The target is trehalose 6-phosphate phosphatase from Hyphomicrobiales.

Target sequence: MRGVQKPPTLDLPAGQWALFLDIDGTLLEHASHPDAVFVSEELRGLLGNIEQRLGGALAFITGRSVSVADRLFHPLKLRVAGLYGLEHRLTPDGPVEVADAPADVAALADAIEAELGRNQVYIERKGPILAIHTRAAPHLLARATHLVEQALAQLPDGYRVILGNAGVELMPLEAAKGAAVRRFMTIPPFAGRRPVFLGDDAPDENGFEAINEAGGISIRIRPRGPTAAEYVLNDVSSAIGWLKANFETSPVP

Starting nanobody, numbered sequentially along the chain: QVQLQESGGGLEQPGGSLRLSCATSGVLEDFNILGWYRQAPGKQRELVATFTIDDDIYYADFVEGRFTISRDNAKNTVYLQMNGLRPEDTAVYYCHAMKNDYPRGRTARYWGQGTQVTVSS

Structure prediction before any mutation:
Amino acid sequence: MRGVQKPPTLDLPAGQWALFLDIDGTLLEHASHPDAVFVSEELRGLLGNIEQRLGGALAFITGRSVSVADRLFHPLKLRVAGLYGLEHRLTPDGPVEVADAPADVAALADAIEAELGRNQVYIERKGPILAIHTRAAPHLLARATHLVEQALAQLPDGYRVILGNAGVELMPLEAAKGAAVRRFMTIPPFAGRRPVFLGDDAPDENGFEAINEAGGISIRIRPRGPTAAEYVLNDVSSAIGWLKANFETSPVP
Amino acid sequence: QVQLQESGGGLEQPGGSLRLSCATSGVLEDFNILGWYRQAPGKQRELVATFTIDDDIYYADFVEGRFTISRDNAKNTVYLQMNGLRPEDTAVYYCHAMKNDYPRGRTARYWGQGTQVTVSS
């Protein structure tokens, strides 16, 4: 069990690294509503510089859809695994590939919404994924989780519940950040590189496992309880600082 | 393997009090959600009270302010103080916990064996 030490300064040439980034809680502070986040020009510039320095070996691995990620970071367009890898864009100019639609969860989402009321929590329908955001009403996390567990019992095999810091999600097993990382690692410019993954919440733990298996660098942001990540950083500011120190182009002496 | 063991159940008169305890073999701070469910004869198991690691507490409506959930991290124990007991509170009370199973990328769920609470009619 690791996750108590700070990540090292990286000592390999930039072209030997592949970088994978969660968005919320890693690059952006969490907000009470997922639509209330803001991406600064400084952050866009940083990510663009890192992508160039890595020769394109930079991707988002996010629970957000590809279209939402693109809108947040516009005009920057990176490689992306969205919806935990149910959507992905493997090349900057390539198509968005979407996994087959699983069983319809809309009726389950409607039932949960009726029980909880949208005014206290935000219920996000992300195709085959149902996410309940409780940051604005933290006392409702346990009740929301109970309702999602009941919904899971009504579905055929192939779904799971992921309990996050301020929410709970019901998703297909194929929605897995580790699988998304492994897929990127099979293609240029990622293939053959040593991977790095930064994330902040329970869905990222699957990604950390994939990174650890590959001998890469796994970093959990603002850890709470056990983590599979080898390293930790205290907050978003620390994550940004570490990225600048290791990946952004510096003046040559 | 996490184990949960309830105690403190028993027979009470209406209006009486009981304090349930749940000893865990794991560290309380490692769980995302801890709490209590109950199951009356012939009924489905229902949520009574829970808290998160941040002490965000939920009580079911039927509790009506009569029960209080709490914890002692040093003893790895969760409590349910039950006051103003009513015959309809008669049930087996189960301790419940959830935490993420990092190697498998999913949420692990744990249940105790239960402790009987009986309130005379």

All structures and outcomes here are computed rather than measured, with each mutation judged by how a model rates the predicted interface.

The first variant is R109→Y, in the binder's CDR3, where the arginine lies against E149 on a target helix and forms a salt bridge with it. This variant underperforms the starting design in silico. The tyrosine still reaches E149, now with a hydrogen bond, but the binder's I33 loses target T145 and its M98 loses E149. A rigid ring may fit poorly here and unsettle nearby packing. The starting design remains the parent.

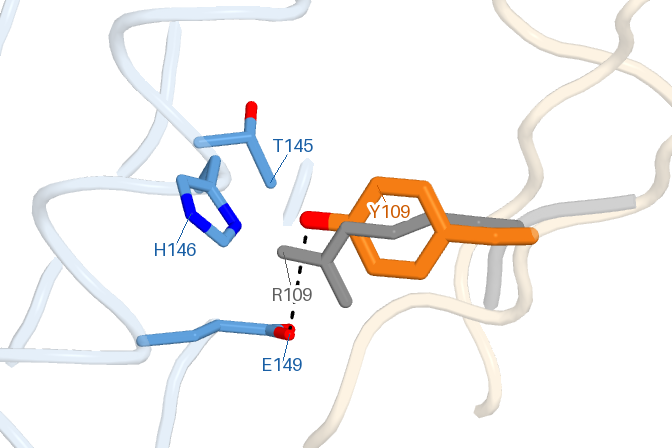
R109→Y near target T145, H146 and E149, with the old binder laid onto the new pose, the old side chain in gray, the new one in orange and target residues in blue. Each close-up shows one of several predicted models, with close polar atoms joined by dashes; the description keeps to bonds found in a majority of the models.

N100→Y/G105→D changes CDR3 where it meets a target strand. N100 hydrogen-bonds to the backbone of target L163, and the backbone of G105 bonds to target R160. In silico, the pair underperforms the parent. Y100 lies against target I162, A202 and E205, and D105 forms a salt bridge with R160, but both original hydrogen bonds disappear. The binder's framework also loses its hydrogen bond from Y37 and its contact from L47 to target H146. The new contacts may not repay the loss of precisely placed bonds, though neither mutation can be blamed alone.

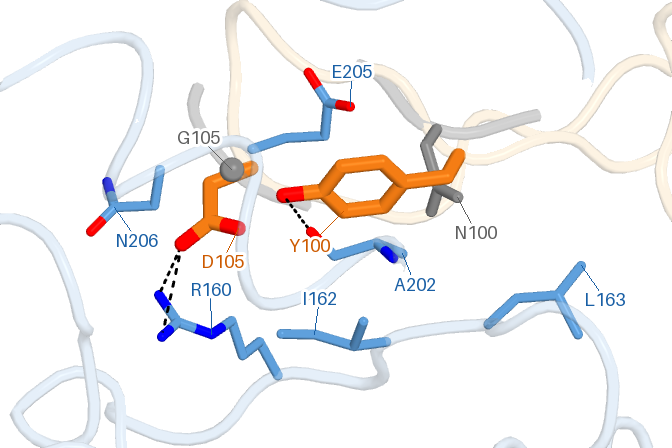
N100→Y/G105→D among target R160, I162, L163, A202, E205 and N206.

Next comes Y58→L/M98→F. In CDR2, Y58 rests against target R143 and hydrogen-bonds to it, while M98 in CDR3 touches T145 and E149 on the same helix. The variant underperforms in silico by a wide margin. The model cannot place it reliably, so there are no new contacts to read. Phenylalanine might crowd the helix where flexible methionine fits, but the leucine could also contribute.

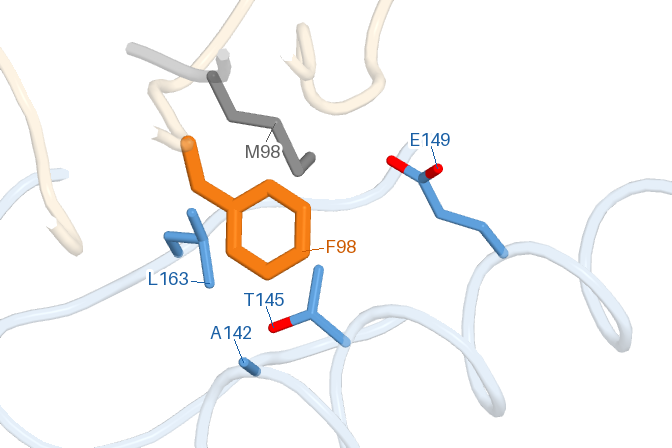
M98→F with target A142, T145, E149 and L163.

Y58→I replaces the same tyrosine, the partner of target R143, on its own. The result is about level with the parent in silico. The pose shifts, and I58 settles against target P138 and H139. Binder N32, I53 and D54 gain contacts with target G164, N165 and R135 respectively, while I33 leaves T145 and L163 and Y37 loses its bond to H146. Gains and losses seem to cancel, suggesting that the tyrosine is replaceable.

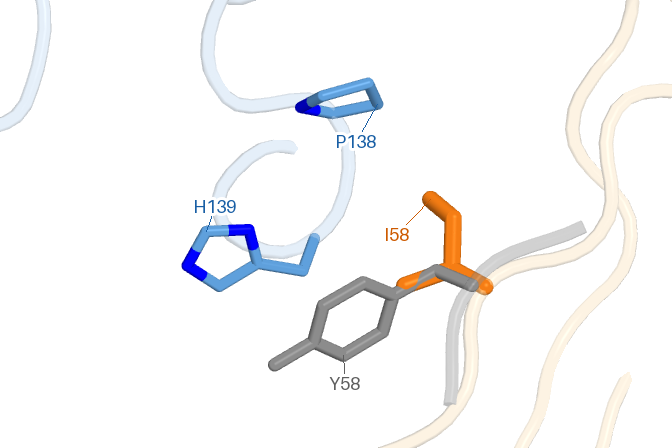
Y58→I beside target P138 and H139, with the old binder laid onto the new pose.

The neighboring CDR2 residue, which only grazes target H139, changes in I57→T. This makes no appreciable difference in silico. Threonine is just as marginal a contact, so the position probably contributes little. The parent is still the starting design.

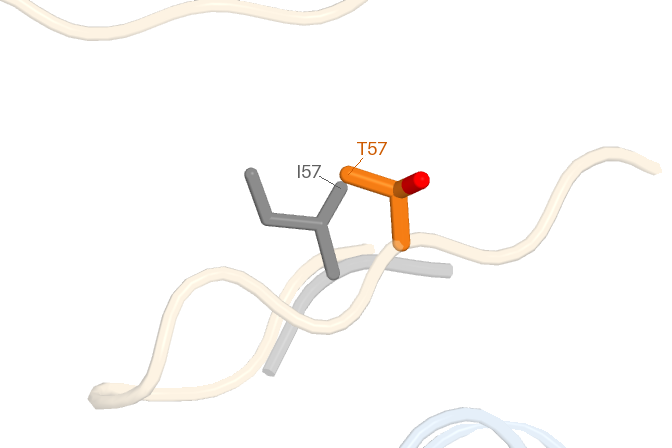
I57→T, with no target residue close enough to be drawn.

In N32→M/Y102→R, the CDR1 asparagine starts out against target L163, and the CDR3 tyrosine against target E205 and P226. This combination severely underperforms in silico, and no dependable pose emerges. Arginine might seem a natural partner for E205, but that part of the target also carries R220 and R224, which could repel it. Methionine may equally be too long for its place. Without a pose, both ideas are conjecture.

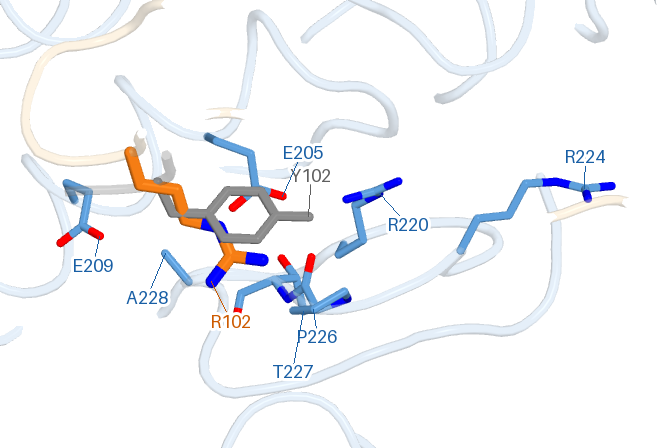
Y102→R with target E205, E209, R220, R224 and P226.

G105→N adds a side chain to the CDR3 glycine whose backbone bonds to target R160. The variant outperforms the parent in silico. Asparagine keeps that backbone bond and also reaches N206 on a target helix, so the likely benefit is extra contact with nothing given up. The earlier aspartate lost this bond, although it came with a second mutation. G105→N is carried forward in the new parent.

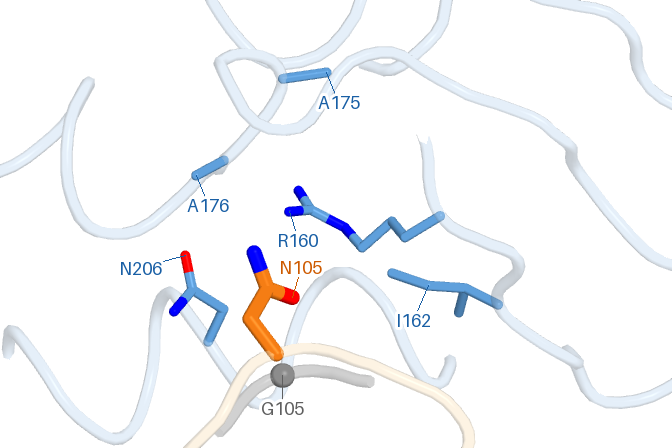
G105→N near target R160, I162, A176 and N206.

I33→V/D56→I alters CDR1 and CDR2 together. I33 sits among target A142, T145 and L163, spanning helix and strand, and D56 touches target P138. In silico, the variant underperforms dramatically. The shorter valine only brushes A142 and L163, while I56 contacts P138 and H139. Underfilling the largely nonpolar space around position 33 is a plausible cause, though a cost from the hydrophobic residue at 56 cannot be excluded.

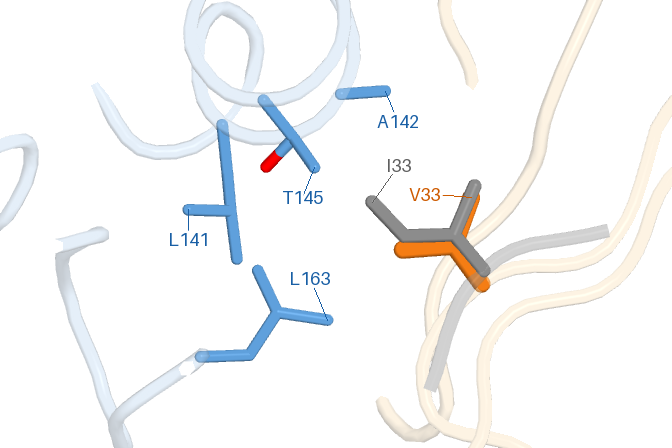
I33→V facing target L141, A142, T145 and L163.

I33→R/D54→Y again replaces the isoleucine among target A142, T145 and L163, and removes the CDR2 aspartate that forms a salt bridge with target R224. It performs much like the parent in silico. The pose shifts, with R33 lying along target L141, T145 and L163 and hydrogen-bonding to T145 and the G164 backbone. Y54 bonds to target N165. Binder D56 trades P138 for bonds to the backbone of L141 and A142, and Y37 loses H146. Arginine's long aliphatic stem may stand in for isoleucine, with the new bonds offsetting the losses. Neither mutation is kept.

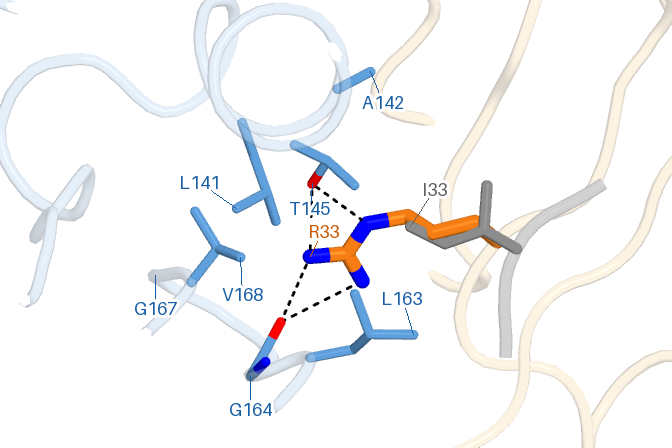
I33→R among target L141, A142, T145, L163 and G164.

With I57→N, the isoleucine that skims target H139 becomes a polar amide. Performance in silico is essentially unchanged, and the parent stays. Asparagine hardly reaches H139 either, which supports the view that this position lies at the margin of the interface.

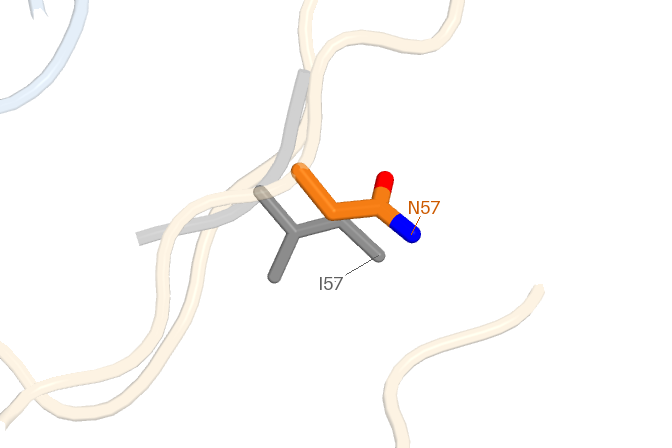
I57→N, with no target residue near enough to appear.

Y102→I/R109→S makes two CDR3 side chains smaller. In the current parent, Y102 contacts target A202 and E205, and R109 lies against target E149. The pair outperforms that parent in silico. I102 fits against target E205, E209 and T227, while S109 scarcely reaches E149. Binder D30, Y58 and R106 gain contacts with target P226, L140 and R160 respectively, although L47 loses H146 and M98 loses L163. The smaller residues may let the loop seat better, but their contributions cannot be separated. Arginine at 109 is dispensable in this setting, so the earlier tyrosine may have suffered more from its shape than from its lack of charge. Both mutations join the parent.

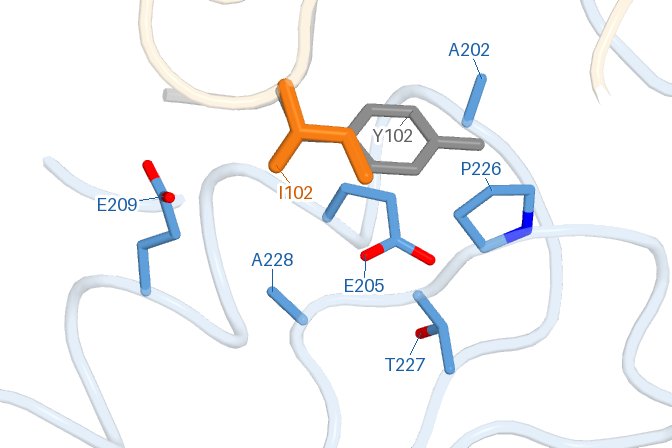
Y102→I with target A202, E205, E209, P226 and T227.

I33→L/Y58→L puts leucine in place of the isoleucine among target A142, T145 and L163 and of the tyrosine that now rests on target L140 and R143. Compared with the parent, it underperforms in silico. L33 keeps the same partners, but L58 makes only glancing contact with A142. Binder L47 loses R143, D56 loses P138, and T107 loses its bond to the V161 backbone. Leucine at 58 may hold the helix poorly, unlike the earlier isoleucine, which found other partners. The changed branching at 33 could matter too.

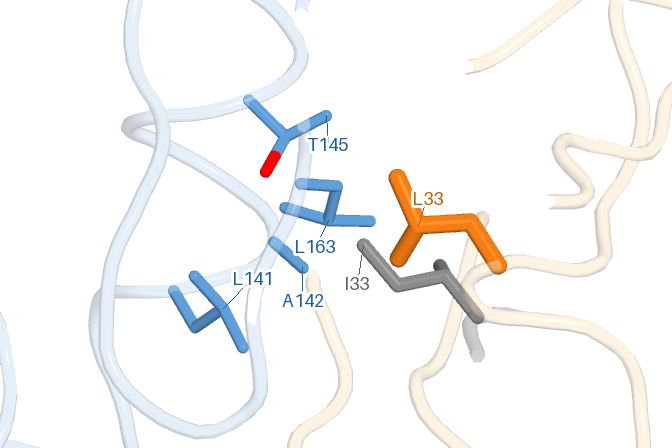
I33→L beside target L141, A142, T145 and L163.

Y58→D/M98→V replaces that tyrosine on target L140 and R143, along with the methionine on target T145 and E149. Here the variant outperforms the parent in silico. D58 forms a salt bridge with R143 and touches H139, while V98 makes only faint contact with the target. Binder D56, T107 and W111 gain contacts with target H139, V161 and H146 respectively, though Y37 loses its hydrogen bond to H146. A carboxylate suits the positive R143, and a smaller residue at 98 may let the surfaces close. Either could explain the gain, and both are carried forward.

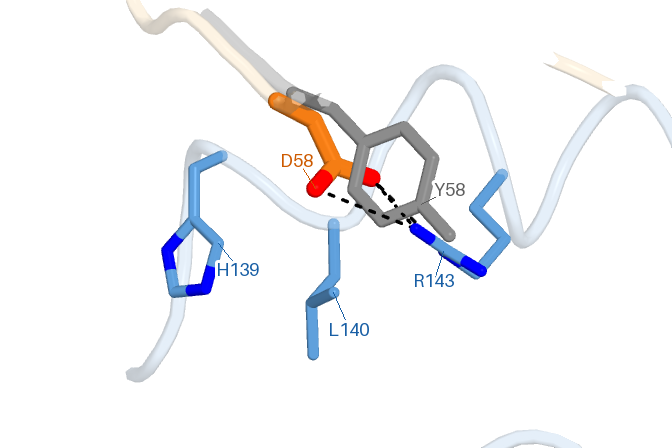
Y58→D with target H139, L140 and R143.

D56→N removes the charge from a CDR2 residue that touches target P138 and H139. In silico it roughly matches the parent, which is retained. Asparagine keeps the P138 contact and loses H139, suggesting that neither the negative charge nor that histidine contact is essential.

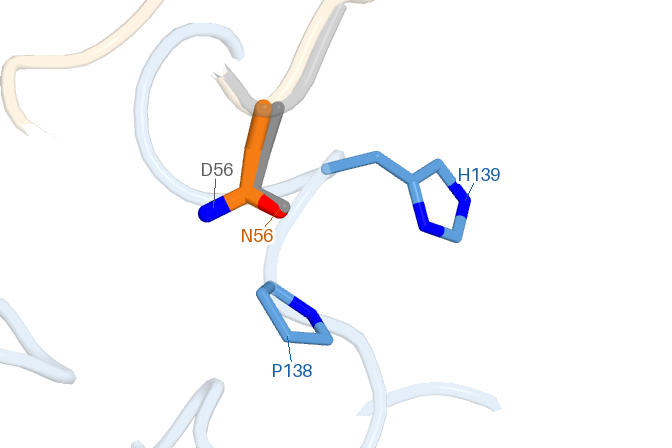
D56→N next to target P138 and H139.

D54→M/N100→I makes two polar binder residues hydrophobic. D54 forms the salt bridge with target R224, and N100 bonds to the backbone of target L163. The variant underperforms in silico and is set aside. M54 merely lies against R224, and I100 touches target A202, with neither side chain able to make the original bond. Since D54 was replaced earlier without a net cost, albeit in a shifted pose, suspicion leans toward the loss of N100. Neither was tested alone.

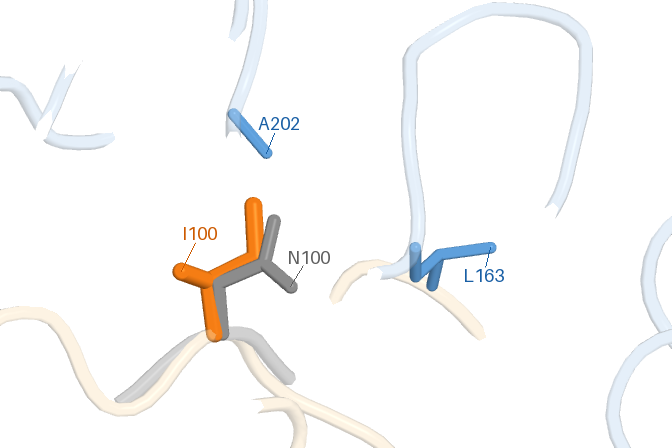
N100→I near target L163 and A202.

The best design overall carries Y58→D/M98→V/Y102→I/G105→N/R109→S. It far outperforms the starting nanobody in silico, and its interface is predicted with confidence.

Final sequence: QVQLQESGGGLEQPGGSLRLSCATSGVLEDFNILGWYRQAPGKQRELVATFTIDDDIDYADFVEGRFTISRDNAKNTVYLQMNGLRPEDTAVYYCHAVKNDIPRNRTASYWGQGTQVTVSS

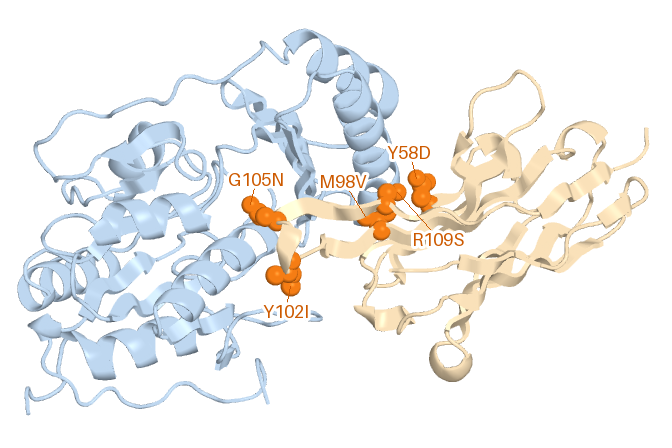
The whole final complex, with the target in pale blue, the binder in pale orange and side chains that differ from the start as orange spheres.

The predictions favor a binder that holds both the target helix from P138 to E149 and the strand from R160 to L163. Between them, binder position 33 appears to need enough aliphatic bulk to cover A142, T145 and L163, as isoleucine does. Along the helix, the favored design places aspartate at 58 opposite R143, with T50 and T52 against A142 and L141 and the framework's Y37 and W111 against H146. Along the strand, it keeps the hydrogen bonds from N100 and T107 to the target backbone. Asparagine at 105, the only mutation to give a gain by itself, preserves the bond to R160 and adds contact with N206.

Farther out, the predictions favor isoleucine at binder position 102 against target E205, E209 and T227, and compact residues at 98 and 109. D54 pairs with target R224, though another pose can do without it. Position 57 tolerates polar replacements, and 56 accepts asparagine. Tyrosine at 109 is disfavored on its own. Evidence from paired mutations also argues against leucine at 58, valine at 33, isoleucine at 56, phenylalanine at 98, tyrosine or isoleucine at 100, and methionine at 32 combined with arginine at 102.